# Substitutions in a nanobody against ribosomal protein bL28

The target was large ribosomal subunit protein bL28 from Zymomonas mobilis subsp. mobilis.

Target sequence: MSRICELTGKGRQVGNNVSHANNRTKRTFLPNLQNVTLISDALGKGVTLRVSTHGLRSVEHVGGLDNWLLKTKNEKLSTRALKVKREVAKKLAAA

Starting nanobody, numbered sequentially along the chain: EVQLVESGGGVVQPGRSLRLSCAASGFTFSDSTMHWVRQAPGKGLEWIGNINSGGTTKYNPSLKSLVTISRDDSTNTLYLQMNSLRAEDTAIYYCAREVFGGGIIIIGGPFQSWGKGTLVTVSS

The predicted pose of the binder on its target:
Amino acid sequence: MSRICELTGKGRQVGNNVSHANNRTKRTFLPNLQNVTLISDALGKGVTLRVSTHGLRSVEHVGGLDNWLLKTKNEKLSTRALKVKREVAKKLAAA
Amino acid sequence: EVQLVESGGGVVQPGRSLRLSCAASGFTFSDSTMHWVRQAPGKGLEWIGNINSGGTTKYNPSLKSLVTISRDDSTNTLYLQMNSLRAEDTAIYYCAREVFGGGIIIIGGPFQSWGKGTLVTVSS
Repeated sequence: MSRICELTGKGRQVGNNVSHANNRTKRTFLPNLQNVTLISDALGKGVTLRVSTHGLRSVEHVGGLDNWLLKTKNEKLSTRALKVKREVAKKLAAA
Repeated sequence: EVQLVESGGGVVQPGRSLRLSCAASGFTFSDSTMHWVRQAPGKGLEWIGNINSGGTTKYNPSLKSLVTISRDDSTNTLYLQMNSLRAEDTAIYYCAREVFGGGIIIIGGPFQSWGKGTLVTVSS
């Protein structure tokens, strides 16, 4: 199972034994990943995701999961995060 | 060291009420937003609600009529009152401290922010 952030989909990008991989810097830090529960005010529930410390600070900066999802472009979201964003947007539109 | 210890769980008959407690230590409880969550067998975590440092509560809309969260800052204790319990309320109940604001609680790891849980079984 890949180690990826379930907010942004970022993870370690190490190619499988590519025969001509040269001149590329392979030195990357793995994301510090933690299972966290992020509260969605719009949905009235907690969403448990595996998230990097960077992702957590990004959510904190904008004041919560819902705000972060709505401000983040769809192509920058993981599949799980995009699903949550769509639920949040639908809930807010119905209100 | 942050410690959260839930208690008050057990076997209870449907229709009854139950109050759970969460004893907190290792942080300034009176400045913290505290949450209750639960996990039923085979299910993901469900958020029950929270209470901020000023005593303002928010609840999961599907549970709002069944639960009440309170706090006692003189004893560093968080409470969950559950009424009219049903079989579907069977779960492990956890209290949790909000770590970064914005409703963030952390499961495991070096920023531990929740307890071991207390099992509530609603069965006749």

Every structure and outcome here was computed, and none was measured.

## 1. G103L

G103L weakened predicted binding to the target. In the starting design, G103 of the binder's CDR3 loop formed a backbone hydrogen bond with I39, on a target strand. With leucine there, the nanobody could not be placed reliably. Glycine takes little room and permits unusual backbone angles, and the pairing may have needed either property.

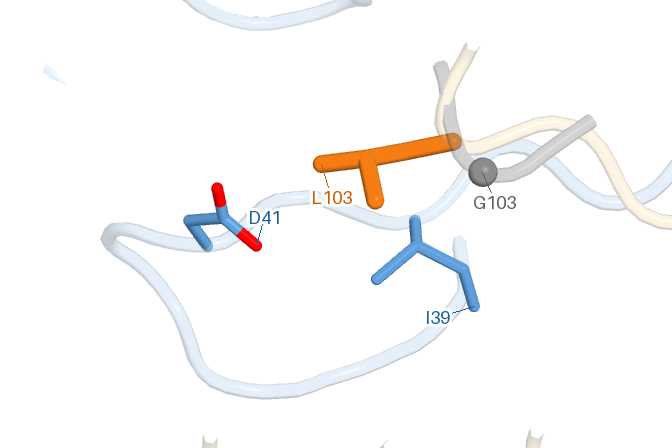
G103L beside target I39 and D41, with the old side chain gray, the new one orange and target residues blue. These views use one predicted model apiece and draw its polar contacts as dashes; some don't hold up in repeat predictions, and the text doesn't count them.

## 2. F100K

F100K was probably a wash for predicted binding and was not kept. Binder F100 had rested against target E60, whereas lysine only grazed L56 and E60, forming no salt bridge despite its charge. Other contacts shifted, and a new hydrogen bond from the binder's G101 backbone to target E60 may have offset the lost packing.

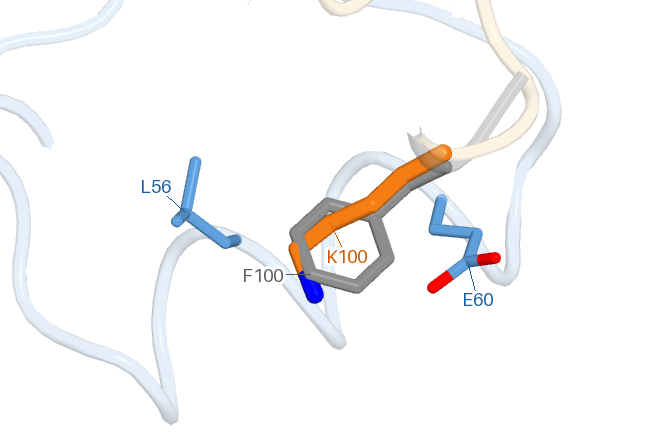
F100K with target L56 and E60.

## 3. I105L

The binder received I105L, and predicted binding improved, making this the best design so far. Leucine kept the backbone hydrogen bond to target T37, while its side-chain packing moved from T37 to I39. Binder I104 also gained contact with target V36 and L56, and binder K58 with target D41. Moving the side chain's branch farther from the backbone may have let the surrounding interface settle more closely.

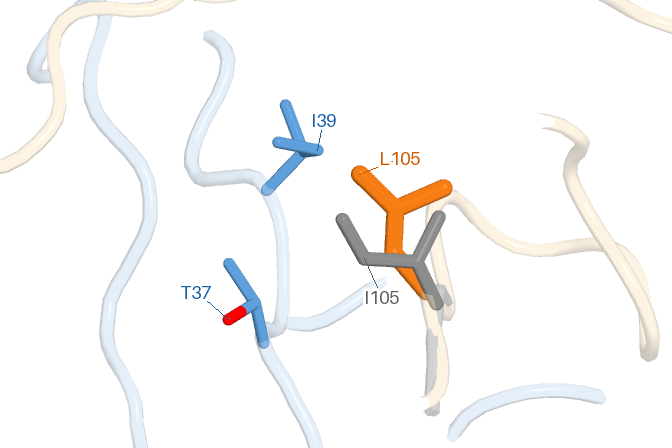
I105L with target T37 and I39.

## 4. I107L

I107L, added to the I105L design, was predicted to weaken binding. Binder I107 had formed a backbone hydrogen bond with target N35; leucine lost it and only brushed T37. Binder F100 gained packing on target E60, but binder L45 and I104 lost theirs on target G46 and V36, respectively. Isoleucine favors extended backbones, which may have supported the pairing here.

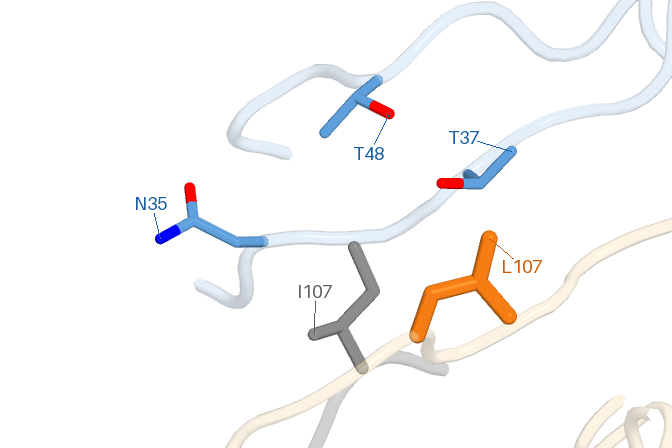
I107L with target N35, T37 and T48.

## 5. I107Y

By the model's reckoning, I107Y gave a weaker binder than the best design so far. Where isoleucine had paired with the backbone of target N35, tyrosine left the whole binding arrangement uncertain. Like leucine, it lacks isoleucine's branch at the beta carbon, a possible common cause.

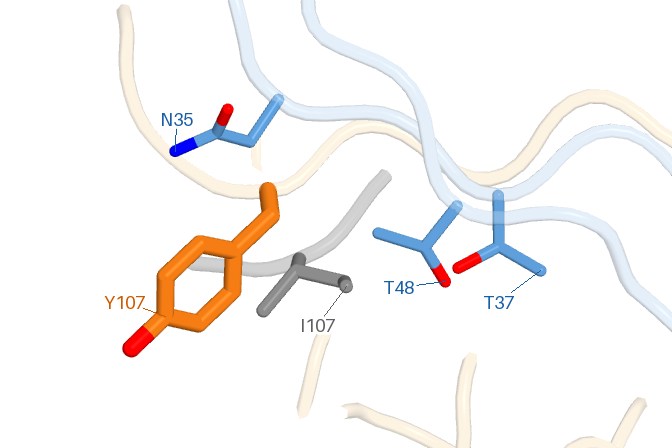
I107Y with target N35, T37 and T48.

## 6. L105Q

The L105Q variant showed greatly reduced predicted binding. Binder L105 had hydrogen-bonded to the backbone of target T37 and leaned on I39, but glutamine yielded no dependable complex. Its polar amide was probably a poor replacement for hydrocarbon against the nonpolar I39.

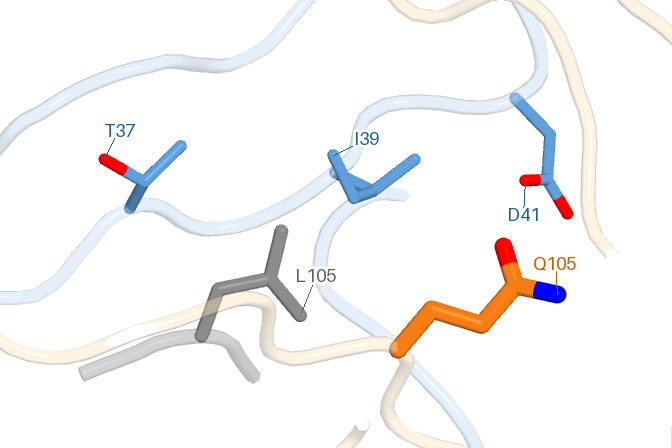
L105Q laid onto the earlier design's pose, with target T37, I39 and D41.

## 7. L105F

L105F weakened modelled binding, though less severely than glutamine had. Leucine's contacts with target T37 and I39 gave way to an uncertain placement. Phenylalanine is also nonpolar, so hydrophobicity alone seemed insufficient, and its broad, rigid ring may have fitted poorly against the strand.

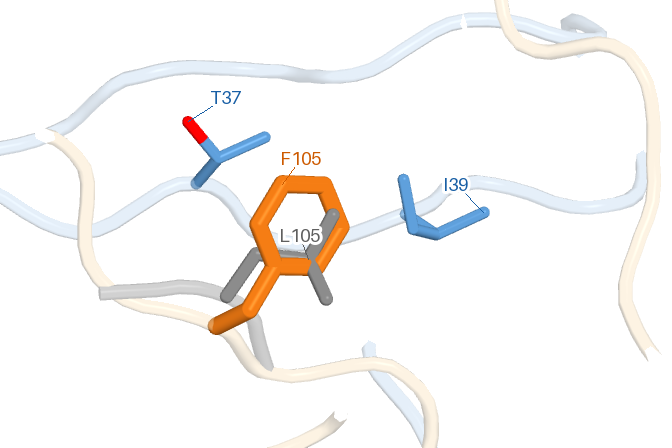
L105F with target T37 and I39.

## 8. I104L

For I104L, the prediction was a large impairment. Binder I104 had nestled among target V36 and L38 on the strand and L56, V59 and E60 on the helix. The leucine variant had no trustworthy pose. Since these side chains are isomers, the result suggested that shape mattered in this largely hydrophobic patch.

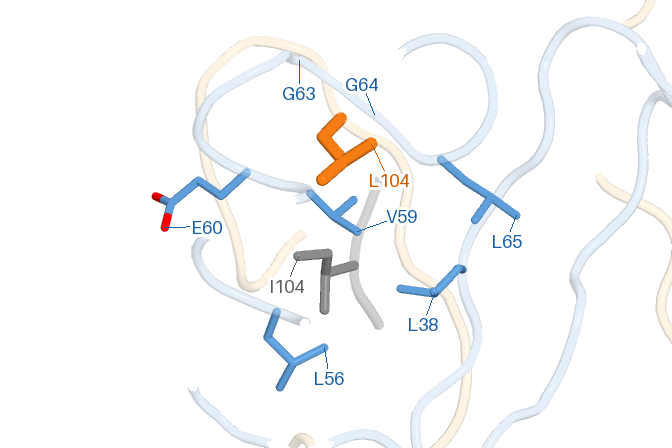
I104L laid onto the earlier design's pose, with target residues including L38, L56, V59 and E60.

## 9. G102T

The binder received G102T, and predicted binding declined sharply. Binder G102 had only skimmed target V59, G63, G64 and L65, yet threonine left the complex poorly defined. A residue with little contact can still matter, perhaps here by letting CDR3 bend close to the target.

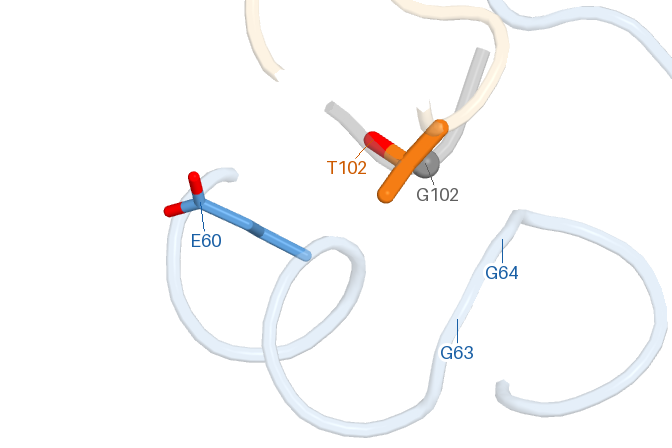
G102T with target E60, G63 and G64.

## 10. K58Y

K58Y was predicted to leave binding about the same, and lysine was retained. In the binder's CDR2, K58 had both packed against target D41 and formed a salt bridge with it. Tyrosine kept only the packing. Binder L45 and W47 lost contacts with target G46 and D41, respectively, while binder F100 gained one with target L56. The salt bridge therefore appeared dispensable, at least with tyrosine in its place.

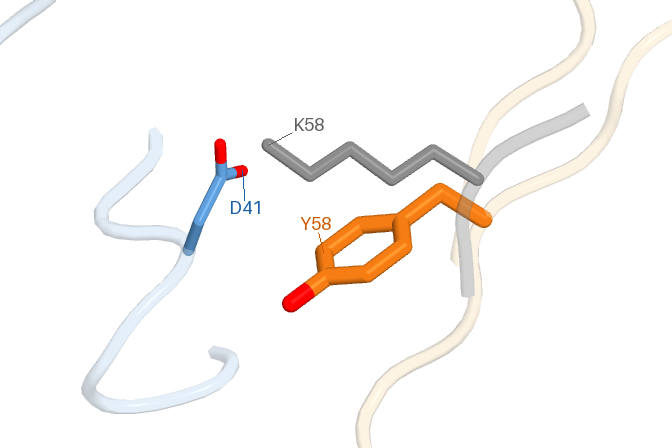
K58Y with target D41.

## 11. I107R

As modelled, I107R made a weaker binder than the best design so far. The backbone hydrogen bond to target N35 disappeared, and arginine found no lasting partner. Binder L45 and I104 also lost packing on target G46 and E60, respectively. This long, charged side chain may, like leucine and tyrosine, have held the backbone in position less well than isoleucine.

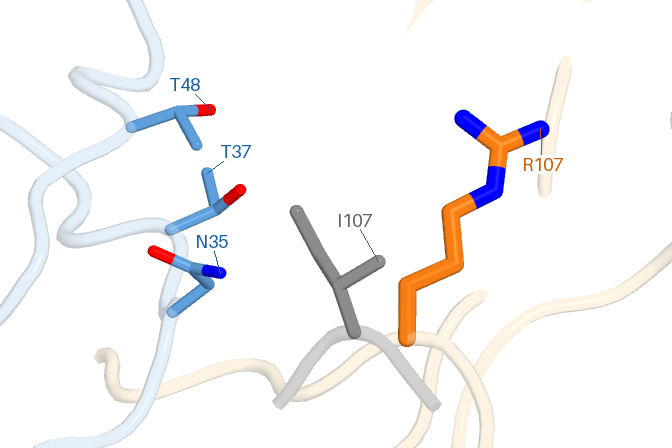
I107R with target N35, T37 and T48.

## 12. G103V

The G103V variant showed much poorer predicted binding. Glycine's backbone pairing with target I39 was replaced by no convincing arrangement. Valine is compact and common in strands, so a preference for extended structure was apparently not enough at this position.

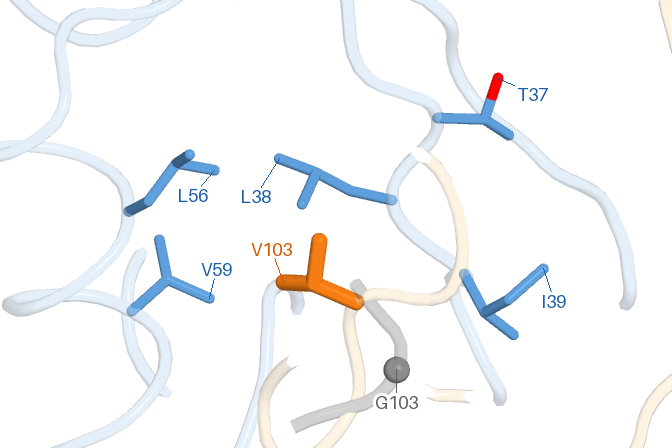
G103V with target T37, L38, I39, L56 and V59.

## 13. G103I

G103I greatly weakened computed binding. Again the nanobody could not be positioned with confidence, leaving no evidence of the bond to target I39. Isoleucine shares valine's beta branch, and crowding near the backbone might explain why both fared so badly.

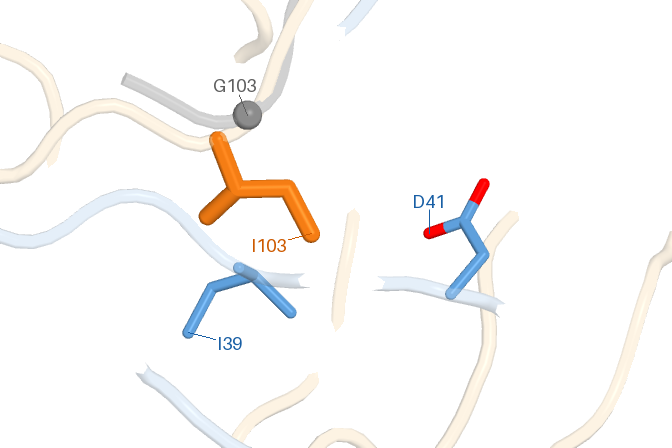
G103I with target I39 and D41.

## 14. I104Y

For I104Y, the expected effect on binding was a severe impairment. Isoleucine had bridged the target's strand and helix around L38 and V59, whereas tyrosine produced no reliable complex. A larger ring with a polar hydroxyl probably mismatched a site where even leucine had been unfavorable.

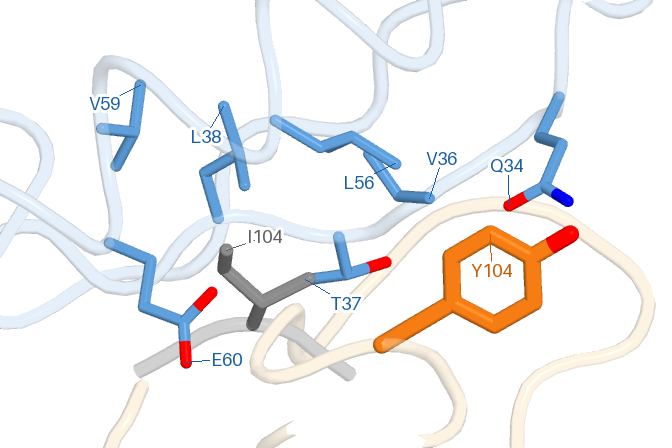
I104Y laid onto the earlier design's pose, with target residues including V36, L38, L56 and V59.

## 15. G103W

With G103W in the binder, predicted binding fell steeply. No credible pose remained to show the backbone bond with target I39. Aromatic and aliphatic replacements had now both failed, consistent with a need for glycine's small size or flexibility.

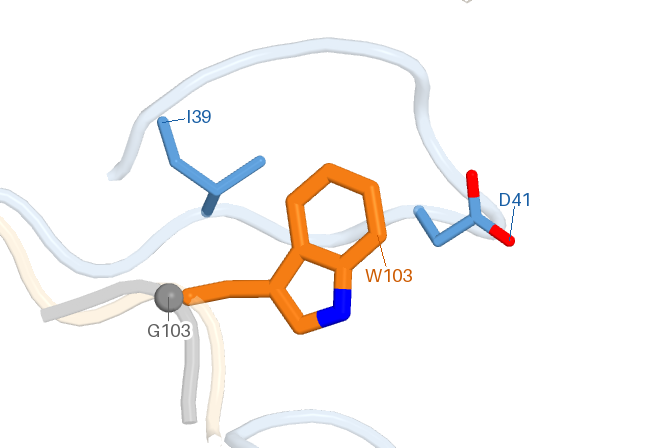
G103W with target I39 and D41.

## 16. G102Q

G102Q was predicted to weaken binding greatly. Glycine had lain lightly against the target near V59 and the G63–G64 loop, but with glutamine the binding mode was unresolved. Both flexible glutamine and branched threonine were costly, suggesting little tolerance for a side chain here.

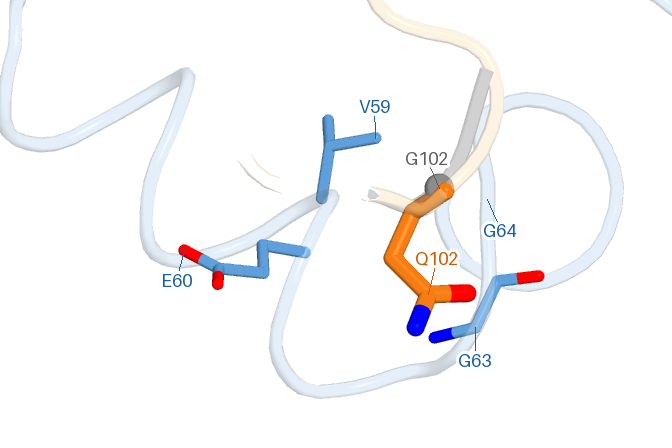
G102Q with target V59, E60, G63 and G64.

## 17. Q112N

By the model's reckoning, Q112N gave a far stronger binder than the best design so far, and it was carried forward with I105L. Neither glutamine nor the shorter asparagine at this CDR3 position touched the target consistently, so the contacts did not explain the gain. An effect on the loop's conformation was one untested possibility.

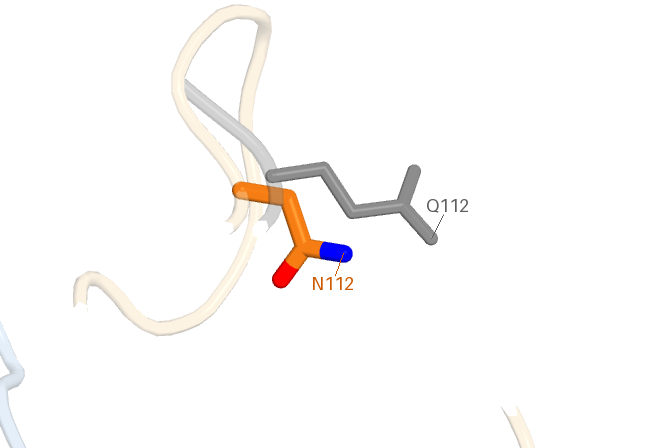
Q112N, with no target residue close enough to be drawn.

## 18. L105I

The L105I variant showed much weaker predicted binding than the I105L+Q112N design. In that background, binder L105 lay against both target T37 and I39. Restoring isoleucine preserved the T37 backbone bond and the I39 contact but lost packing on T37. That modest difference may not account for the whole decline, but leucine was favored both with and without Q112N.

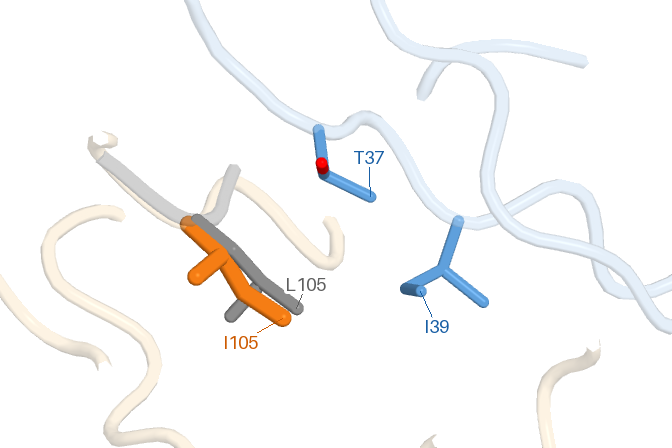
L105I with target T37 and I39.

## 19. I106H

I106H greatly weakened predicted binding. Binder I106 had made only glancing contact with target Q34, N35 and V36, whereas histidine packed against Q34, so the contacts offered no clear explanation. Isoleucine may have helped keep this stretch of CDR3 extended between its hydrogen-bonded neighbors.

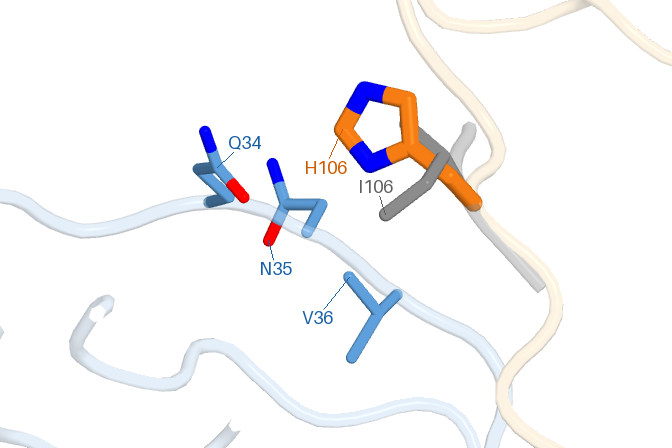
I106H with target Q34, N35 and V36.

## The final design and what the target wants

The best design overall was I105L+Q112N, predicted to bind far better than the starting nanobody and with a confidently modelled interface.

Final sequence: EVQLVESGGGVVQPGRSLRLSCAASGFTFSDSTMHWVRQAPGKGLEWIGNINSGGTTKYNPSLKSLVTISRDDSTNTLYLQMNSLRAEDTAIYYCAREVFGGGILIIGGPFNSWGKGTLVTVSS

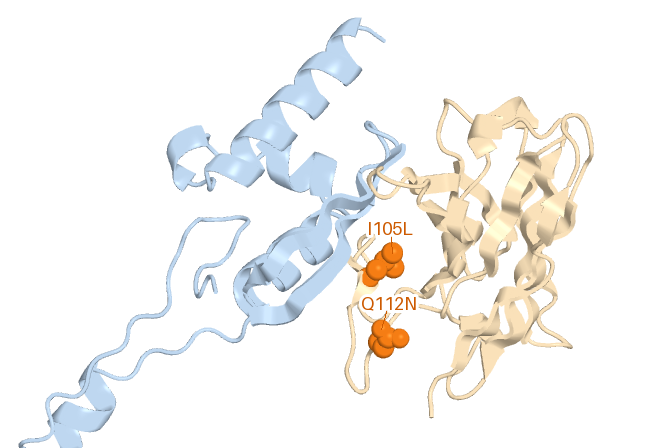
The final complex, with the target pale blue, the binder pale orange and side chains that differ from the start as orange spheres.

The predictions favored a CDR3 that ran alongside the target's strand, with backbone hydrogen bonds from binder G103, L105 and I107 to target I39, T37 and N35, respectively. Isoleucine was preferred at binder position 104, reaching the mostly nonpolar patch between the target's strand and helix, and leucine at 105, covering target T37 and I39. Glycine was favored at binder positions 102 and 103, isoleucine at 106 and 107, and asparagine at 112 despite its lack of steady contact.

The framework extended the interface, although none of these positions was varied. Binder L45 paired with target G46, binder W47 lay against target I39, D41, G44 and K45, and binder W114 met target T37. Binder W47 and N60 also hydrogen-bonded to the backbone of target G44. Among the binder's loop positions, 58 accepted lysine or tyrosine beside target D41, and 100 accepted phenylalanine or lysine.

The predictions argued against replacing binder G102 or G103, and against the aromatic, polar or charged side chains tried along positions 104–107. They also argued against treating leucine and isoleucine as interchangeable, since the preferred shape differed even between adjacent positions.